The target is the GrdX protein from Synergistota.

Target sequence: MKNILVVTNNPLAFEKYENSRKVEGSPVEVVEEASRMMLEGYSLLGSPLPPNGRLMKNPYRSIALVEEKGQSKSGRDLLLLENARQSLGETPFLSSEGGRGKDLAFMDLELLETSLGHR

Starting binder, a nanobody numbered sequentially along its chain: DVQLVESGGGVVQPGGSLRLSCVASGYTVDLDLMGWYRQAPGKEREKVAHIVGSTSTNYADSAKGRFTISRDESKNTVYLQMNSLRPEDTAAYYCRAWSLDVGASYWGQGTLVTVSS

Folding the sequences together gives this model.
Amino acid sequence: MKNILVVTNNPLAFEKYENSRKVEGSPVEVVEEASRMMLEGYSLLGSPLPPNGRLMKNPYRSIALVEEKGQSKSGRDLLLLENARQSLGETPFLSSEGGRGKDLAFMDLELLETSLGHR
Amino acid sequence: DVQLVESGGGVVQPGGSLRLSCVASGYTVDLDLMGWYRQAPGKEREKVAHIVGSTSTNYADSAKGRFTISRDESKNTVYLQMNSLRPEDTAAYYCRAWSLDVGASYWGQGTLVTVSS
């Protein structure tokens, strides 16, 4: 059984996945925490970015990782995460105020589940 | 102002097939996710399948292997091909679309699917 960890600032994803790590802040902080988890022996399960630039504006982001006990970290994963951090750092995220937060959180969760289902 | 109109529901015997369609119209924003949800009598609405963009799909466990979602962006239409139908698939099926620009979902009025002998 794979040890999947979800790193997320999305309350819906945090509530749904028992093995999850809550991050305060923007998607940039989520990517930064995922990068730290690489040092703890995790690797990426899927892309750290949404499938297109429109979806990058979502203030919620969830990243799935797989625990790779006893394995060397992948330099490719660290490069992908640094590229994601750079792209997200330039992104004007949408506000989650005004009732939109639930739908934005829902969309992030759906993207996460799409990523998990494609493994 | 987005309008979603479902069609293709009906009565079918167990083992049968139906193809649902949902046409989106009246919109000036991109629709980033489209999908199908269902609600059986006395139950909560549940996801059946969704598609992000035109190629990234996800299915509920109950739908995997039997249902196929697809999207034709040129016709502003999302489809649900339902094969090997069972009585427990009986429900109202709703189309959902979601736009990042608005941060909101749009729902259709639903189409009834009844699977009975």
């Amino acid at each position: 059984m794979k040890n999947i960890l979800v790193v997320t600032n999305n309350p819906l994803a945090f509530e749904k996945y028992e093995n999850s790590r809550k991050v305060e802040g923007s998607p940039v902080e989520v990517v930064e925490e995922a990068s730290r988890m690489m040092l703890e022996g995790y690797s990426l399960l899927g892309s750290p970015l949404p499938p297109n630039g429109r979806l990058m504006k979502n203030p919620y982001r969830s990243i799935a990782l797989v625990e790779e006990k006893g394995q060397s970290k992948s330099g490719r994963d660290l490069l992908l995460l640094e590229n994601a951090r750079q792209s997200l750092g330039e992104t004007p995220f949408l506000s989650s105020e005004g009732g939109r937060g639930k739908d934005l959180a829902f969309m992030d969760l759906e993207l996460l589940e799409t990523s998990l289902g494609h493994r | 102002d987005v309008q979603l109109v479902e069609s293709g529901g009906g009565v079918v015997q167990p083992g049968g097939s139906l193809r649902l369609s949902c046409v989106a119209s009246g919109y000036t924003v991109d629709l980033d996710l489209m999908g199908w949800y269902r609600q059986a009598p006395g139950k909560e609405r549940e996801k059946v399948a969704h598609i992000v963009g035109s190629t990234s799909t996800n299915y509920a466990d109950s739908a995997k292997g039997r249902f196929t979602i697809s999207r034709d962006e040129s016709k502003n239409t999302v489809y649900l091909q339902m094969n090997s139908l069972r009585p427990e698939d009986t429900a109202a099926y709703y189309c959902r679309a979601w736009s990042l620009d608005v941060g909101a979902s749009y729902w259709g009025q639903g189409t009834l699917v009844t699977v009975s002998s």

Every structure here is computed, and every verdict on binding is inferred from those structures, not measured.

Problem: Classify the binder's S105D variant as affinity-enhancing, affinity-reducing or neutral toward the target.

Solution: Predicted to be affinity-reducing. The edit adds a negative charge to CDR3. Neither this candidate nor the starting design docks reliably, so there are no contacts to explain the drop. The starting design remains the reference, the best design so far, on which each candidate is built.

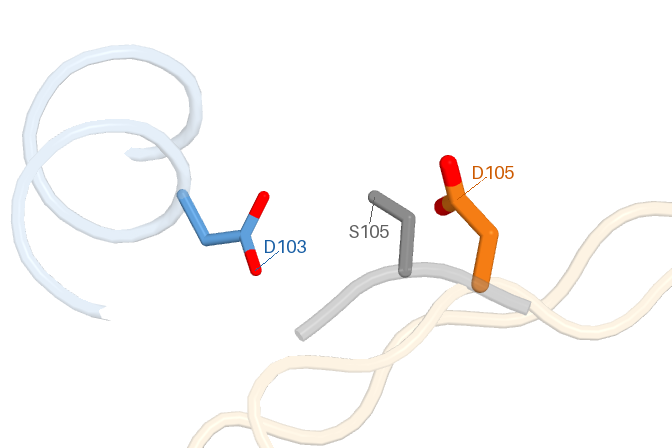
S105D beside target D103, with the old side chain in gray, the new one in orange and target residues in blue. In every panel, a dashed line is a polar contact in that particular model; a bond that most other predictions lack is treated as absent in the text.

Problem: Is G103N, in the binder's CDR3, tolerated without loss of affinity?

Solution: No, affinity is predicted to fall. Asparagine adds a polar side chain and restricts a backbone that glycine leaves flexible. With the binder's placement uncertain before and after, the cause is unclear. The reference stands.

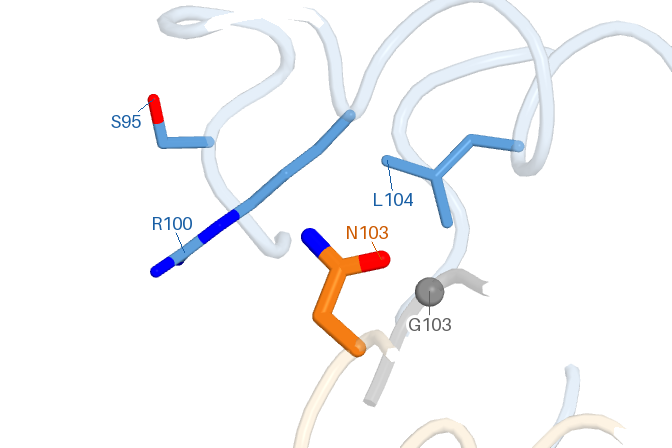
G103N with target S95, R100 and L104.

Problem: Does R96Y, at the base of the binder's CDR3, leave binding unchanged?

Solution: No, computed binding goes down. An aromatic ring replaces a long, positively charged side chain, but the binder still finds no dependable position on the target. R96 is kept.

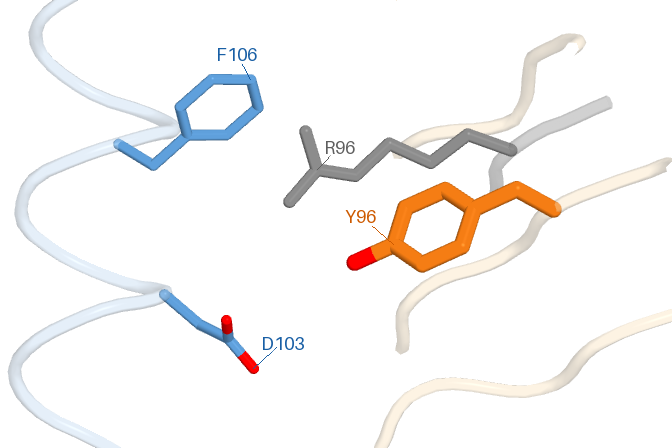
R96Y with target D103 and F106.

Problem: Is the binder edit G103D expected to be affinity-enhancing or affinity-reducing?

Solution: Expected to be reducing. Like asparagine, aspartate at this CDR3 position fails to settle the starting design on the target, and again no contact can be blamed. The reference keeps its glycine.

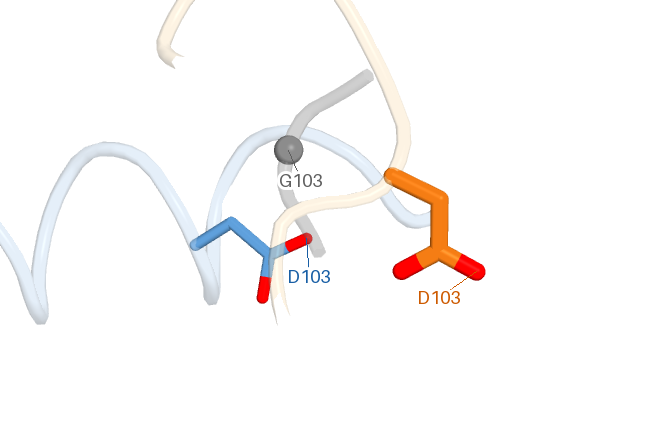
G103D near target D103, with the old binder laid onto the new pose.

Problem: Is L33W, in the binder's CDR1, harmful or helpful?

Solution: Harmful, the prediction suggests. Tryptophan offers more nonpolar surface than leucine, but as a broad, rigid ring system. The docking stays uncertain, and the edit is dropped.

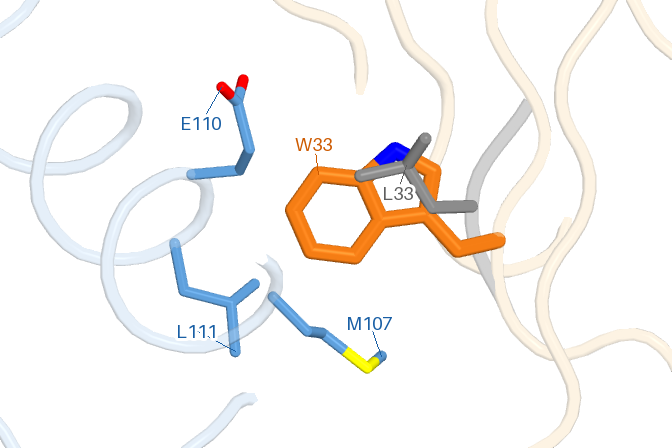
L33W with target M107, E110 and L111.

Problem: Is the L33M variant a weaker or stronger partner for the target?

Solution: Far stronger, as modelled. Where the design with leucine has no reliable placement, this one docks with binder M33 against F106, M107 and E110, which lie along one face of a target helix. Methionine is nonpolar, unbranched and flexible, so it plausibly follows that surface in a way that neither branched leucine nor bulky tryptophan can. This candidate becomes the reference.

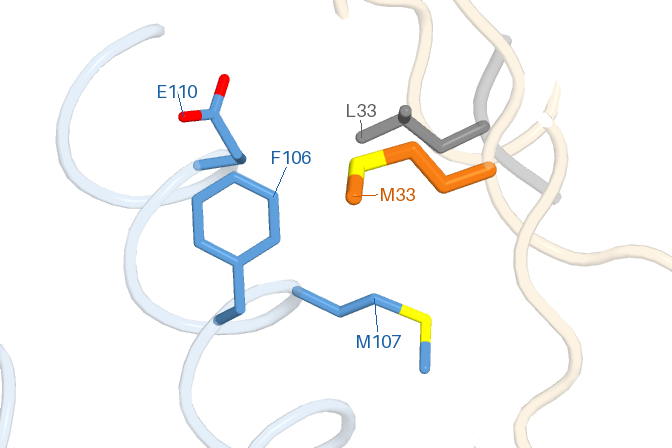
L33M with target F106, M107 and E110.

Problem: Classify the binder's D32G variant as affinity-enhancing, affinity-reducing or neutral.

Solution: Strongly affinity-reducing, by prediction. In the reference, D32 of CDR1 forms a salt bridge with target R54. Glycine removes the charge and loosens the backbone, and the binder no longer docks reliably. The ion pair probably helps to anchor CDR1, and D32 stays.

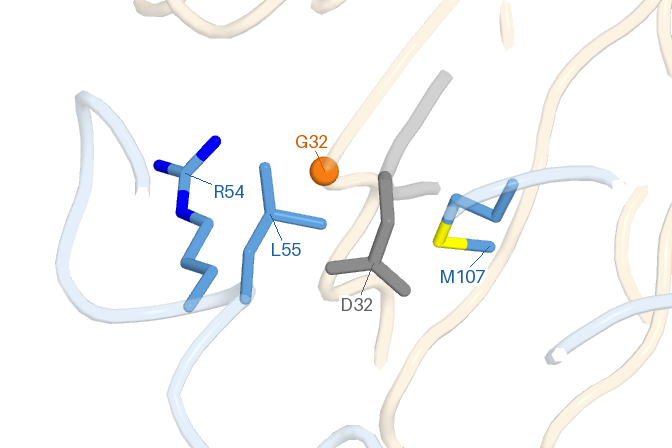
D32G with target R54, L55 and M107.

Problem: Is A104L, in the binder's CDR3, tolerated without loss of affinity?

Solution: No, the predicted loss is large. Binder A104 makes a backbone hydrogen bond to target D103, whereas leucine only grazes that residue. The larger side chain may keep the loop from approaching closely enough to make the bond. Alanine is retained.

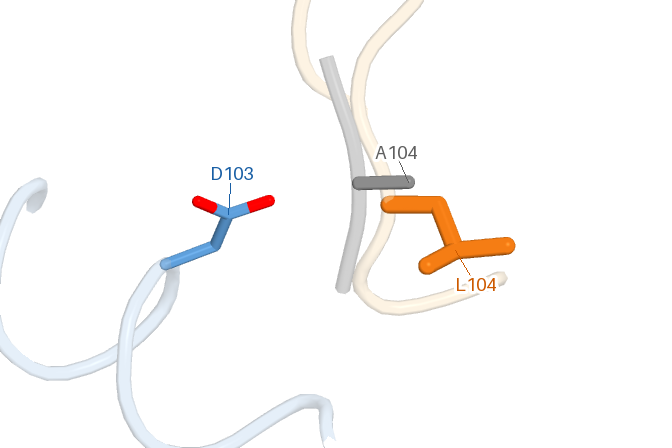
A104L beside target D103.

Problem: Does S56I, in the binder's CDR2, leave binding unchanged?

Solution: No, modelled binding goes down. Serine lightly brushes target P51, L111 and T114, while isoleucine packs against P51 and T114. The fuller contact does not explain the decline, though the site may simply prefer a small residue. The reference is unchanged.

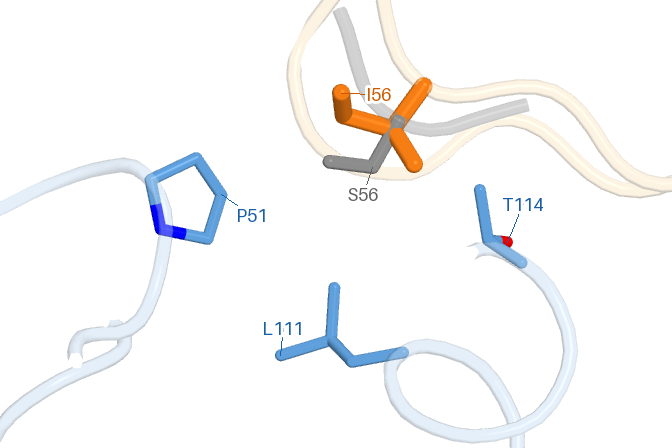
S56I with target P51, L111 and T114.

Problem: Is the binder edit S99V expected to be affinity-enhancing or affinity-reducing?

Solution: Expected to be reducing, though with some doubt. In CDR3, S99 just reaches target M107, and valine holds no consistent contact with the target. Binder S105 gains a backbone hydrogen bond to target D103, which hints that the branched side chain shifts the loop without benefit. Serine stays.

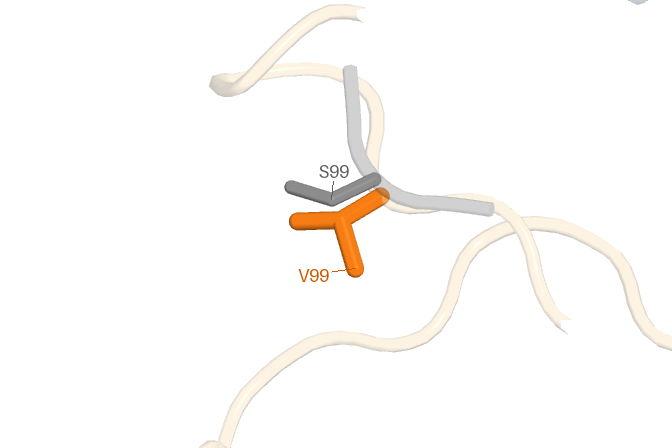
S99V, with no target residue close enough to be drawn.

Problem: Is W98K, in the binder's CDR3, harmful or helpful?

Solution: Very harmful, according to the prediction. W98 lies against target D103, F106 and M107, and with lysine the binder loses its defined position. Lysine both removes the ring and brings a positive charge to a largely nonpolar patch, and this candidate cannot tell the two effects apart. It is set aside.

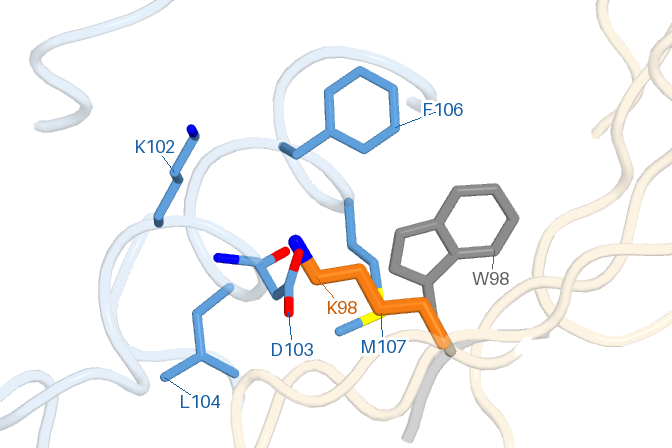
W98K laid onto the earlier design's pose, with target K102, D103, L104, F106 and M107.

Problem: Is the binder's L100F variant a weaker or stronger partner for the target?

Solution: Much weaker, as computed. L100 of CDR3 nestles among target R54, L55, N58, L94, L104 and M107, and its backbone hydrogen-bonds to target R100. With phenylalanine, no trustworthy complex emerges. Both side chains are hydrophobic, so the likely trouble is shape: a pocket that fits leucine may have no room for a flat ring. L100 is kept.

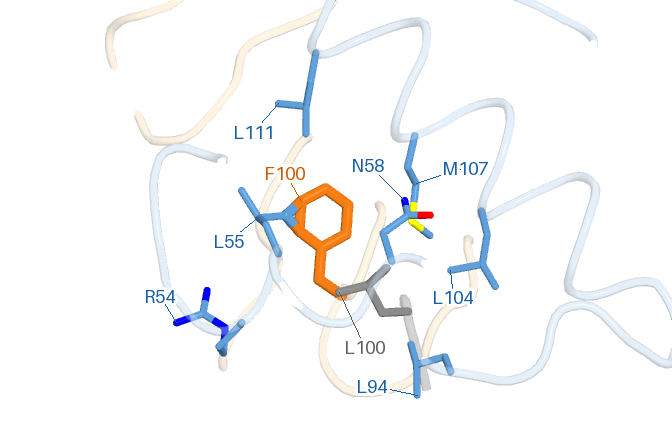
L100F with target R54, L55, N58, L94, L104, M107 and L111.

Problem: Classify N58T, in the binder's CDR2, as affinity-enhancing, affinity-reducing or neutral.

Solution: Predicted to be affinity-enhancing. The binder's asparagine hydrogen-bonds to target E110. Threonine preserves that bond and also packs against target E113 and T114, farther along the helix. Having both a hydroxyl and a methyl group probably lets it serve a polar partner while covering more surface. The reference now carries L33M/N58T.

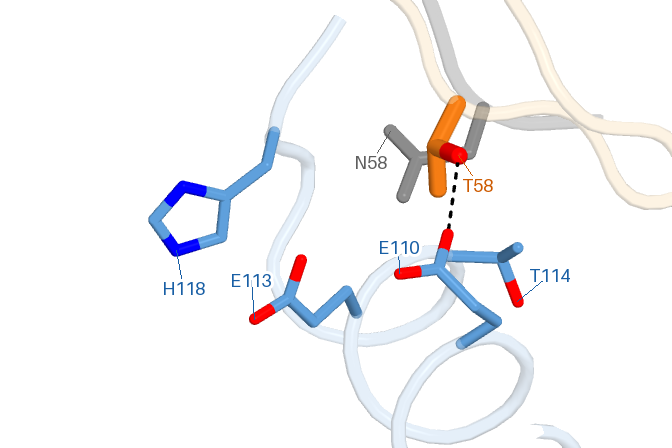
N58T with target E110, E113, T114 and H118.

Problem: Is G103I, in the binder's CDR3, tolerated without loss of affinity?

Solution: Yes, with predicted affinity about the same. Glycine skims target G99, R100 and D103. Isoleucine packs on target G99, while binder L100 loses its contact with target N58, so gain and loss may cancel. The position evidently has room for a side chain, but the edit offers no advantage and is not carried forward.

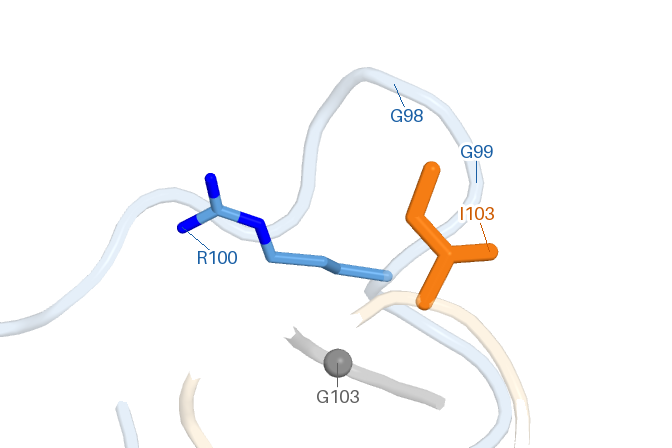
G103I with target G98, G99 and R100.

Problem: Does H50R/T57D/S99P, which alters the binder's CDR2 and CDR3, leave binding unchanged?

Solution: No, predicted binding drops sharply. H50 packs on target F106 and E110 and hydrogen-bonds to E110; arginine keeps the packing and makes a salt bridge instead. Binder position 57 only brushes target T114, as threonine or as aspartate. Proline at 99 keeps serine's faint contact with target M107 but not the one with R54. Elsewhere, binder T58 gains packing on target E110, and binder L100 on target L104.

These contacts do not account for the loss. Proline may distort CDR3, or arginine may be awkward to accommodate, but no edit can be singled out. None is kept.

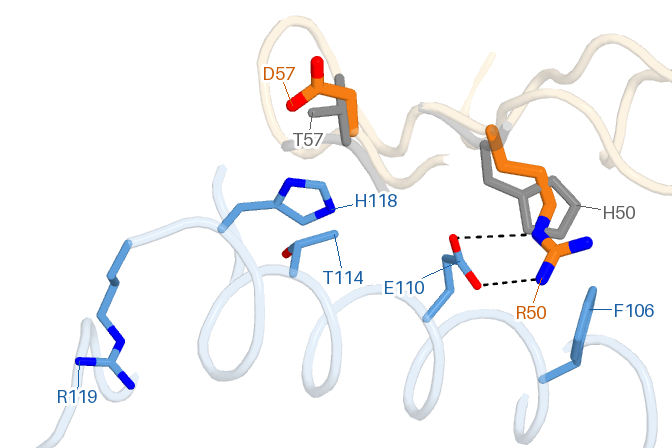
H50R and T57D with target F106, E110, T114, H118 and R119.

Problem: Is V52L/W98N/G103D, in the binder's CDR2 and CDR3, expected to be affinity-enhancing or affinity-reducing?

Solution: Expected to be enhancing. Leucine at 52 meets the same target residues as valine, L55, E110 and L111, and may fill the space better. Asparagine at 98 keeps tryptophan's contact with target M107 but gives up D103 and F106, while binder R96 now packs on F106. The binder's new D103 rests against target R100 and target D103 and hydrogen-bonds to the latter's backbone, although this brings two negative charges close together. Binder A104 also gains a backbone hydrogen bond to target D103, and binder T58 loses its bond to E110.

The credit belongs to the set, since no candidate separates the edits on this reference. Still, position 98 clearly need not be aromatic here, and G103D, unfavorable alone in the starting design, is acceptable in this company. All three edits join the reference.

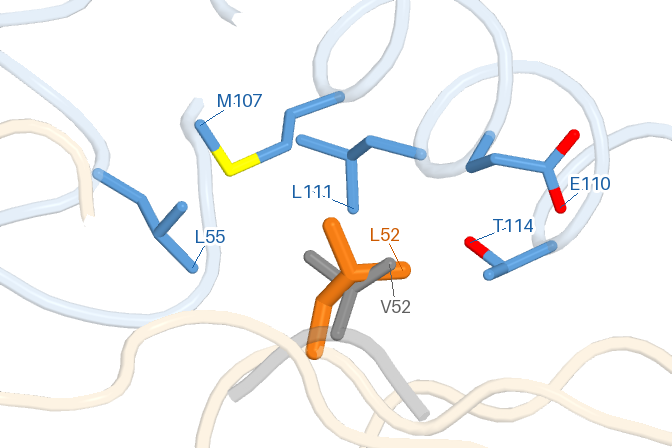
V52L with target L55, M107, E110, L111 and T114.

Problem: Is D30E/D32Q/H50F, in the binder's CDR1 and CDR2, harmful or helpful?

Solution: Very harmful, the modelling indicates. Binder D30 and D32 both form salt bridges with target R54, and H50 packs on target F106 and E110 while hydrogen-bonding to E110. The edits lengthen one acid, neutralize the other and replace histidine with a ring that cannot make that bond. The binder then has no reliable placement. Losing the charge at 32 would fit the D32G result, but any of the three may contribute. The reference stands.

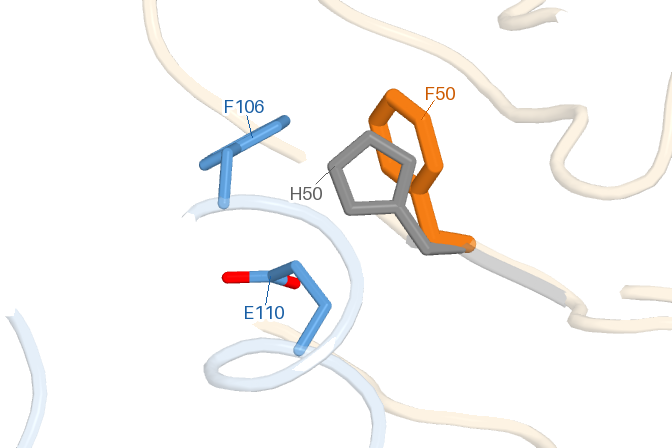
H50F laid onto the earlier design's pose, with target F106 and E110.

Problem: Is the binder's S56E variant a weaker or stronger partner for the target?

Solution: Far weaker, by prediction. In this reference, S56 of CDR2 packs on target T114, and with glutamate the docking becomes uncertain. Together with S56I, this suggests that larger side chains fit poorly here, and a negative charge near the helix bearing target E110 and E113 may add to the cost. Serine is retained.

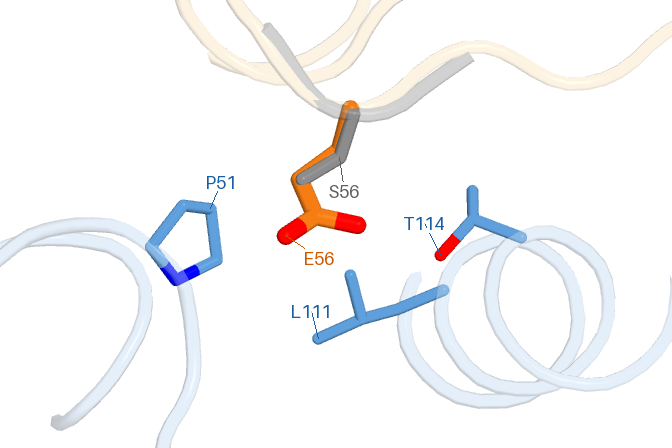
S56E laid onto the earlier design's pose, with target P51, L111 and T114.

The best design overall carries L33M/V52L/N58T/W98N/G103D. It is predicted to bind far better than the starting design, through a confidently modelled interface.

Final sequence: DVQLVESGGGVVQPGGSLRLSCVASGYTVDLDMMGWYRQAPGKEREKVAHILGSTSTTYADSAKGRFTISRDESKNTVYLQMNSLRPEDTAAYYCRANSLDVDASYWGQGTLVTVSS

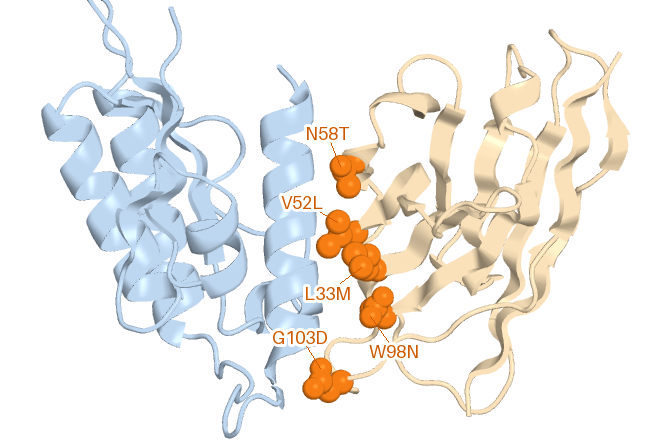
The whole final complex, with the target in pale blue, the binder in pale orange and the side chains that differ from the start as orange spheres.

The predictions favor a binder that covers the target helix from D103 to T114 and reaches the neighboring R54 and L55. The nonpolar contacts call for well-fitted aliphatic side chains. Flexible methionine at binder position 33 lies on target F106, M107 and E110 and gives the clearest single gain. Leucine at 100 occupies the pocket around target L55, L94 and M107, and leucine at 52 covers target L55 and L111.

Around that core, the predictions favor complementary polar groups. Binder D30, D32 and D101 pair with target R54, while framework K47 and CDR2's H50 engage target E110. Small residues suit the edges: S56 and T58 by target T114, and A104 where the binder's backbone bonds to target D103. N98 and the binder's D103 are supported only as a set with L52.

The changes to avoid, on these predictions, are large rings at binder positions 33 and 100, loss of the acid at 32, lysine at 98, larger side chains at 56 and 104, and probably valine at 99. An added contact or salt bridge does not by itself signal a better design.